The SUI1 domain-containing protein presented a site of mixed chemistry. Its strands placed aromatic and aliphatic side chains among charges of both signs, beside a glycine-rich loop and a glycine tail that offered mostly backbone. An antibody Fv had to cover this surface while compensating for the water stripped from its polar groups.

Target sequence: MPPQQQTAYLHRESGGRGGKVVSVVKNLILTEEDMKALAKKLKQECGTGGTVKDGMIEIQGEHRQRMAEVLRKLGYKVKIAGG

Starting Fv: VH: EVQLVESGGGLVQPGGSLRLSCAASGFTFSIYDMNWVRQAPGKGLEWVGEIGDKSKSGTTHYAESVKGRFTISRDDSKNSLYLQMNSLKTEDTAVYYCARLGEDYYDDDEPYEYGQPWGQGTTVTVSS VL: DIVMTQTPLSLSVTPGQPASISCKSSQSLVDDDGVNLLNWVLQKPGQSPQRLIYEASNRASGVPDRFSGSGSGTDFTLKISRVEAEDVGVYYCMQSYGWRTFGQGTKLEIK

Predicted structure:
């Protein structure tokens, strides 16, 4: 699905119970190849590691603002969780 | 426009079973963790349990008071949340709410109004 | 489990006067980024609960600015600068650091 036809949902997963903070892009409708390409770009732009899962990309740390900028430049509509 | 509507409450004897449903609309259900919260008559709110969104493969967690007796499930294709209650006790008598207790989303840079939506509740009465 | 303790459990206030509710947790609610995972919820008579405050101090959309939250770590406060009749109900704090736990509730009444 083209970026302009979908909304990317950015969420901060808190580390409670000693876990890690991660930034997650959810609700992506992309091919496996396009998921990997987007994840690579997000990791490069945020300067950190990350993981691809079914329909989502996890980036280590708090990077929602930067990830939103990247996604918007690519044409996605973006919604961000948190105040 | 965001709505959560519980159903399936009723009168049941101790030891019985009951299945509650929660119909969601007006938001992308599959990306939210979903919760059950209950309130016994004249008492405070008690968290019952949570089921994770699609990114968490539907993992569940429960309050100790219901662990082993209650099971939360979801069907993202039907925008529905369920609570299967087995081995019911009189202490389980309450109004049961489905709720979205996680962080809210907002559109781009625009401020917008949304809260943690809660349903209207469905009443479960467990008595002899 | 994280225990949430509210004080007072009941509060009777003359309209126009301030109100203050305390919530203490049995452990810190601060995550790795310094965010306090503490919420305030109001249940008005005969209604479903509604969120007032998230992350300790942020007002939910549509909540009047006479409501304010403060505190960090284990000690949190909800303040109403000028109580109005529509503010009656039961106020709960809820932690979201280790799953969910509600405080006992604070019933606010008008004198």
């Amino acid at each position: 699905m083209p970026p302009q036809q979908q909304t990317a949902y950015l969420h901060r997963e808190s580390g409670g119970r000693g876990g890690k903070v991660v930034s997650v892009v959810k609700n992506l409708i992309l091919t496996e190849e396009d998921m990997k390409a987007l994840a690579k770009k997000l990791k490069q732009e945020c300067g950190t590691g990350g993981t691809v899962k079914d329909g989502m990309i996890e980036i280590q740390g708090e990077h929602r603002q930067r990830m939103a900028e990247v996604l918007r430049k690519l044409g996605y509509k973006v919604k961000i969780a948190g105040g | 426009e965001v709505q959560l509507v519980e159903s399936g409450g009723g009168l049941v004897q101790p030891g019985g079973s009951l299945r509650l449903s929660c119909a969601a609309s007006g938001f992308t259900f599959s990306i939210y963790d979903m919760n059950w919260v209950r309130q016994a008559p004249g008492k405070g709110l008690e968290w019952v349990g949570e089921i994770g969104d699609k990114s968490k493969s539907g993992t569940t967690h429960y309050a100790e008071s219901v662990k082993g007796r209650f099971t939360i499930s979801r069907d993202d294709s039907k925008n529905s949340l369920y609570l299967q209650m087995n081995s019911l006790k009189t202490e389980d008598t309450a109004v049961y709410y489905c709720a979205r207790l996680g962080e809210d989303y907002y559109d781009d840079d625009e401020p917008y109004e949304y809260g943690q939506p809660w349903g209207q509740g469905t009443t479960v009465t467990v008595s002899s | 489990d994280i225990v949430m303790t509210q004080t007072p459990l009941s509060l009777s206030v003359t309209p126009g006067q301030p109100a203050s509710i305390s919530c203490k947790s049995s452990q810190s609610l601060v995550d790795d980024d310094g965010v306090n995972l503490l919420n305030w919820v109001l249940q008005k008579p005969g209604q479903s609960p509604q969120r007032l405050i998230y992350e300790a101090s942020n007002r939910a959309s549509g909540v009047p600015d006479r409501f304010s939250g403060s505190g960090s770590g284990t000690d949190f406060t909800l303040k109403i600068s000028r109580v109005e009749a529509e503010d009656v109900g039961v106020y709960y704090c809820m932690q979201s650091y280790g799953w969910r736990t509600f405080g006992q509730g604070t019933k606010l009444e008008i004198k």

All structures and binding effects described here were predicted by a model, and none was measured. Numbering is sequential along each chain. Antibody residues are marked heavy or light, and unmarked residues belong to the target.

In the starting design, the first running best, heavy I31 lay against Y9, K26 and N27, while the third heavy loop followed K79 to G82. Salt bridges joined heavy D53 to K26, heavy K56 to E13, and both light D31 and light D33 to R12.

## Candidate 1

Heavy I31Y with heavy D108Y was predicted to be deleterious. The isoleucine had supplied packing and a backbone hydrogen bond to K26, and the aspartate had paired with R72. The variant could not be placed reliably, so crowding by the first tyrosine and loss of charge at the second remained only possible causes.

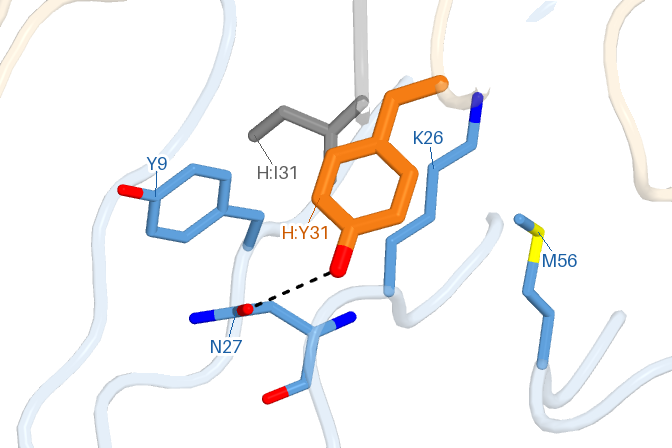
Heavy I31Y is shown near Y9, K26, N27 and M56, with the old side chain gray, the new one orange and target residues blue. The close-ups each come from a single predicted structure, whose polar contacts are dashed; the discussion ignores those that don't recur across predictions.

## Candidate 2

With heavy T28L, heavy D53T and light V35Q, the modelled interaction got weaker. Previously, heavy T28 had grazed Y9, heavy D53 had paired with K26, and light V35 had rested on R12. Threonine cannot form that salt bridge, but without a dependable structure no single substitution could be blamed.

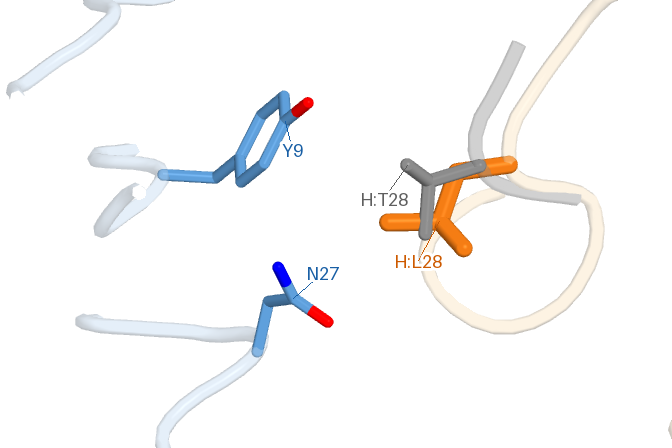
Heavy T28L is shown beside Y9 and N27.

## Candidate 3

Heavy I31K alone was predicted to destabilize the complex. Its binding geometry was uncertain. A flexible, charged lysine was probably a poor replacement for the compact hydrocarbon that had fitted against Y9, K26 and N27.

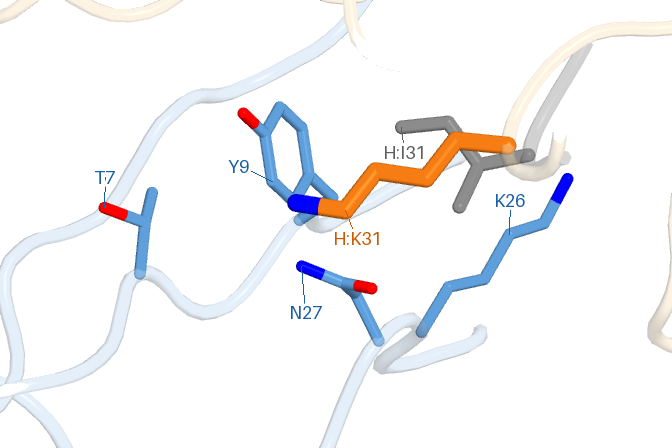
Heavy I31K is overlaid on the earlier design's pose, with T7, Y9, K26 and N27.

## Candidate 4

Heavy T28I with light D33A made the modelled interaction much stronger. Heavy I28 settled against Y9, which threonine had only brushed. Light A33 gave up the R12 salt bridge and most contact with V21, but also removed a negative charge near E62. Elsewhere, light Y97 gained a hydrogen bond to the G19 backbone. Better nonpolar packing and less repulsion may both have contributed, and both substitutions entered the running best.

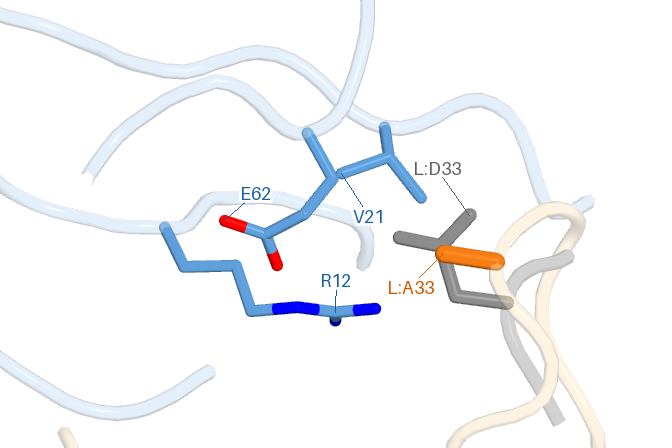
Light D33A is shown with R12, V21 and E62.

## Candidate 5

Heavy D33S was predicted to be neutral. It removed a negative charge near E13, and the serine made no lasting target contact. Heavy K54 reached M56, while packing was lost between heavy Y105 and H11 and between heavy D107 and K79. These effects may have cancelled, and the substitution was not kept.

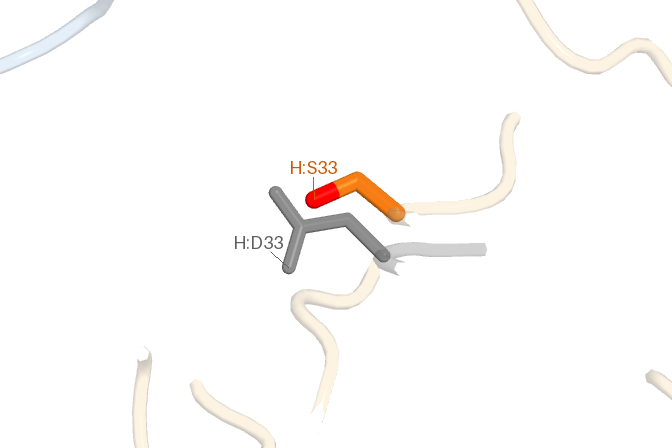
Heavy D33S is shown with no target residue near enough to draw.

## Candidate 6

Light D31Y was predicted to be very harmful. The aspartate had paired with R12, hydrogen-bonded to S14 and nestled against S14, G19 and V21. Tyrosine merely skimmed R12 and S14, and neighboring light D32 lost its hold on G19. This edge of the loop appeared to need a short, acidic side chain.

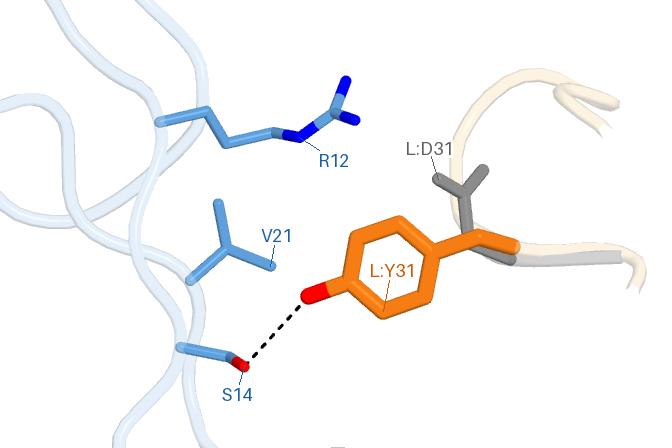
Light D31Y is shown with R12, S14 and V21, the old binder overlaid on the new pose.

## Candidate 7

Together, heavy E113W and light D31E were predicted to destabilize the complex greatly. Heavy position 113 made no steady target contact before or after. Light E31 retained the R12 salt bridge but lost S14, and light Y97 lost its backbone hydrogen bond with G16. This suggested that length mattered as well as charge, although an indirect effect of the tryptophan remained possible.

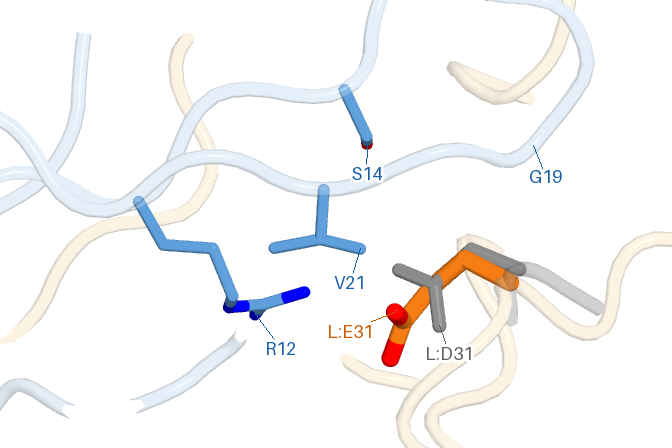
Light D31E is shown among R12, S14, G19 and V21.

## Candidate 8

The modelled interaction got far weaker with heavy D53R. The aspartate had sat near E13 while pairing with K26. No trustworthy arrangement emerged for arginine, but losing the K26 salt bridge plausibly outweighed any attraction to E13.

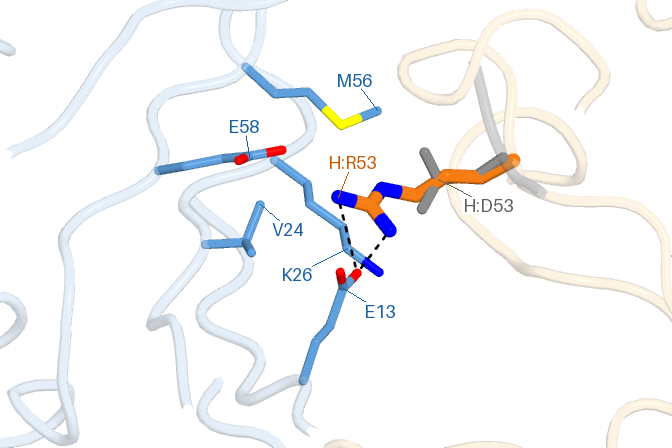
Heavy D53R is shown with E13, V24, K26, M56 and E58.

## Candidate 9

The combination of heavy E103Y, heavy Y106Q and light L37K was predicted to be beneficial. Heavy Y103 leaned on H11, whereas glutamate had touched G82 and G83. Heavy Q106 lost packing against I80 but preserved the backbone hydrogen bond. Light K37 replaced marginal contacts with a hydrogen bond to the G83 backbone, despite nearing positively charged R12. Heavy E110 gained a salt bridge to K79 as heavy D108 lost its own to R72. All three substitutions joined the running best, their separate contributions unknown.

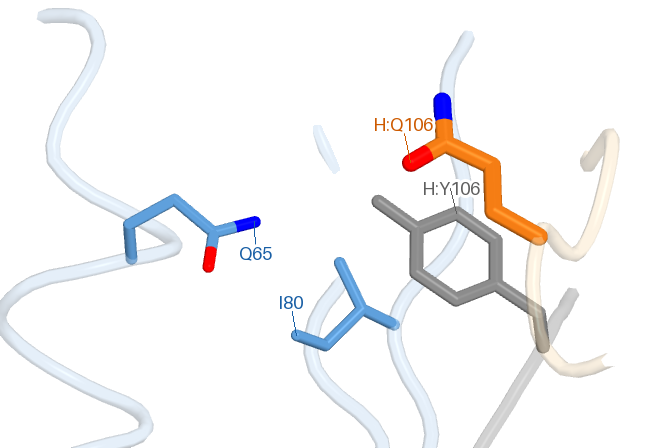
Heavy Y106Q is shown beside Q65 and I80.

## Candidate 10

Heavy Y105F, light D31T and light Y97Q were predicted to be strongly deleterious as a set. Heavy F105 kept most of its packing but, lacking the hydroxyl, lost the hydrogen bond to H11. Light T31 retained only V21, giving up R12, S14 and G19. Light Q97 lost the hydrogen bonds to G16 and G19. Any of these polar losses could have mattered.

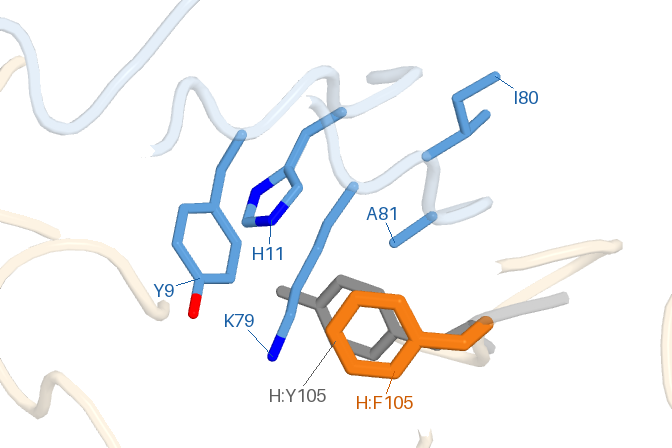
Heavy Y105F is shown with Y9, H11, K79, I80 and A81.

## Candidate 11

Combining heavy Y105F with the reversions heavy Y103E and light K37L weakened the modelled interaction. Heavy F105 held no steady target contact, heavy E103 left H11, and light L37 exchanged the G83 hydrogen bond for packing against S14. Losing both tyrosines' contacts with H11 was a plausible cause, though it was not isolated.

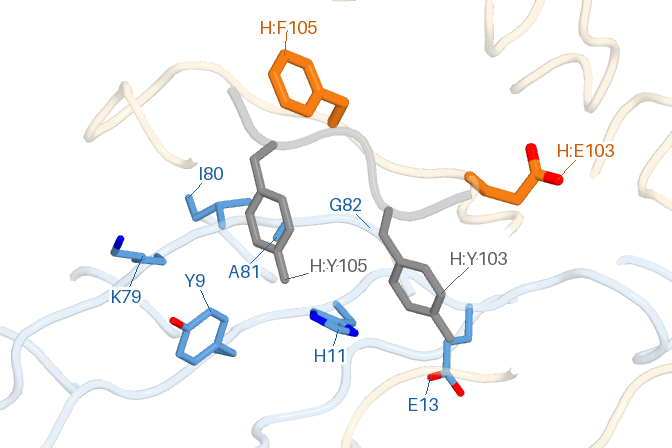
Heavy Y105F and heavy Y103E are shown with Y9, H11, E13 and K79 through G82.

## Candidate 12

Heavy D104E, heavy Y105F and light W99D together were predicted to be harmful. Heavy E104 kept the backbone hydrogen bond with G82, while heavy F105 touched only Y9 and A81. Light D99 traded contact with G16 for a salt bridge to R17, which also paired with heavy E50. The new charge pairs apparently did not offset the losses, which included light D32's backbone bond with G19.

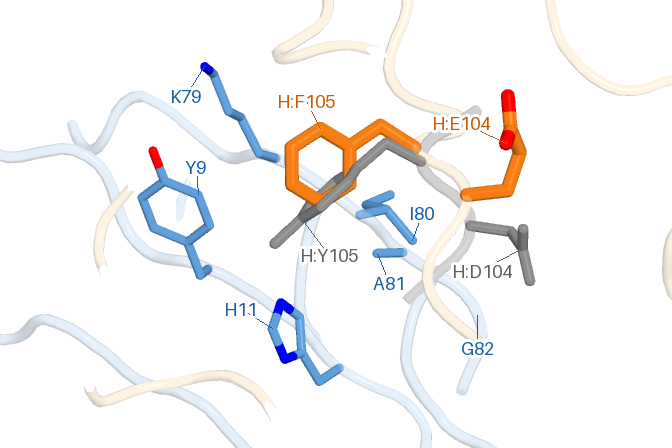
Heavy Y105F and heavy D104E are shown with Y9, H11 and K79 through G82.

## Candidate 13

With heavy I31S, heavy D53K and light G98L, the modelled interaction became much weaker. The new contacts could not be assigned. Serine offered less surface than the isoleucine that had covered Y9, H11, K26 and M56, and lysine reversed the charge facing K26. Leucine added bulk where glycine had just reached G16. Each was a possible liability.

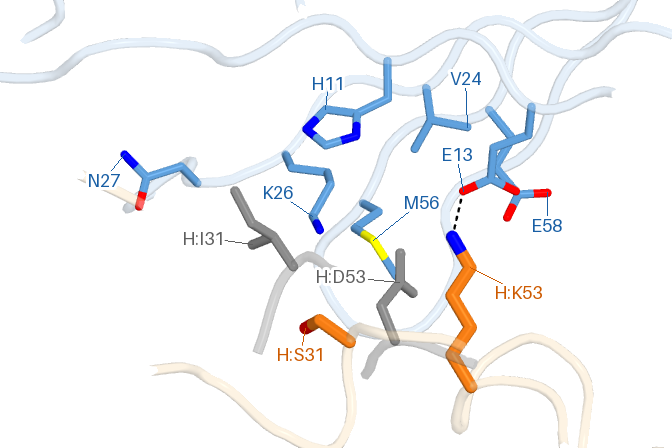
Heavy D53K and heavy I31S are shown with H11, E13, V24, K26, N27, M56 and E58.

## Candidate 14

Heavy D104A was predicted to stabilize the complex. Alanine preserved the hydrogen bond with G82, which used only backbone atoms. Heavy I31 gained contact with N27, and light Y54 and light E55 closed against G83. Shedding an acid that had no target partner may have eased this approach. The substitution was carried into the running best.

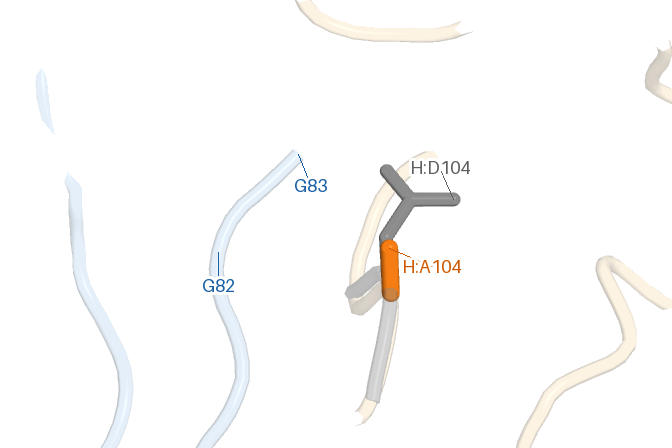
Heavy D104A is shown beside G82 and G83.

## Candidate 15

Light D32S with light Y54L was predicted to be highly deleterious. Light S32 kept the backbone bond with G19 and added hydrogen bonds to the G19 and V21 backbones. However, light L54 no longer reached G83, and light E55 lost its hydrogen bond there. A looser hold on the tail may have dominated, but neither substitution was tried alone.

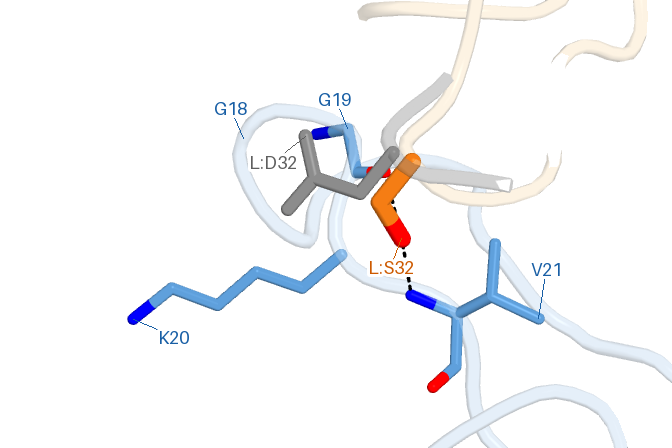
Light D32S is shown with G18, G19, K20 and V21.

## The design and its site

Candidate 14 ranked best overall, with a far stronger modelled interaction than the start and a confidently predicted interface. It carried heavy T28I, heavy E103Y, heavy D104A, heavy Y106Q, light D33A and light L37K.

Final Fv: VH: EVQLVESGGGLVQPGGSLRLSCAASGFIFSIYDMNWVRQAPGKGLEWVGEIGDKSKSGTTHYAESVKGRFTISRDDSKNSLYLQMNSLKTEDTAVYYCARLGYAYQDDDEPYEYGQPWGQGTTVTVSS VL: DIVMTQTPLSLSVTPGQPASISCKSSQSLVDDAGVNKLNWVLQKPGQSPQRLIYEASNRASGVPDRFSGSGSGTDFTLKISRVEAEDVGVYYCMQSYGWRTFGQGTKLEIK

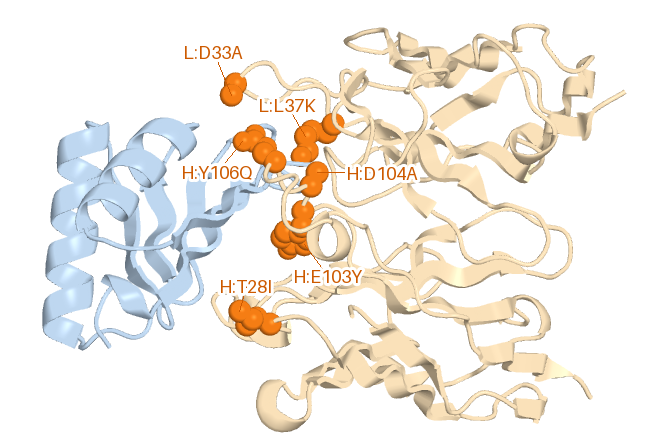
The whole final complex is shown with the target pale blue, the binder pale orange and side chains differing from the start as orange spheres.

On the strands, the predictions favored isoleucines at heavy 28 and heavy 31 against Y9, tyrosines at heavy 103 and heavy 105 against H11, and aspartate at heavy 53 facing K26. At the glycine-rich loop, they favored light D31 for R12 and S14, with light Y97 bonding to backbone. Near the tail, heavy A104 and heavy Q106 paired through their backbones, while light K37 and light Y54 held G83. Single substitutions supported the preferences at heavy 31, heavy 53, heavy 104 and light 31, whereas the rest came from combinations.

The predictions disfavored a positive charge at heavy 31 or heavy 53, every tested replacement of light D31, and every combination that removed the heavy Y105 hydroxyl. Extra salt bridges did not guarantee improvement: the preferred design kept the acids at heavy 53 and light 31, but used alanine where an acid had faced E62 or had offered the target only its backbone.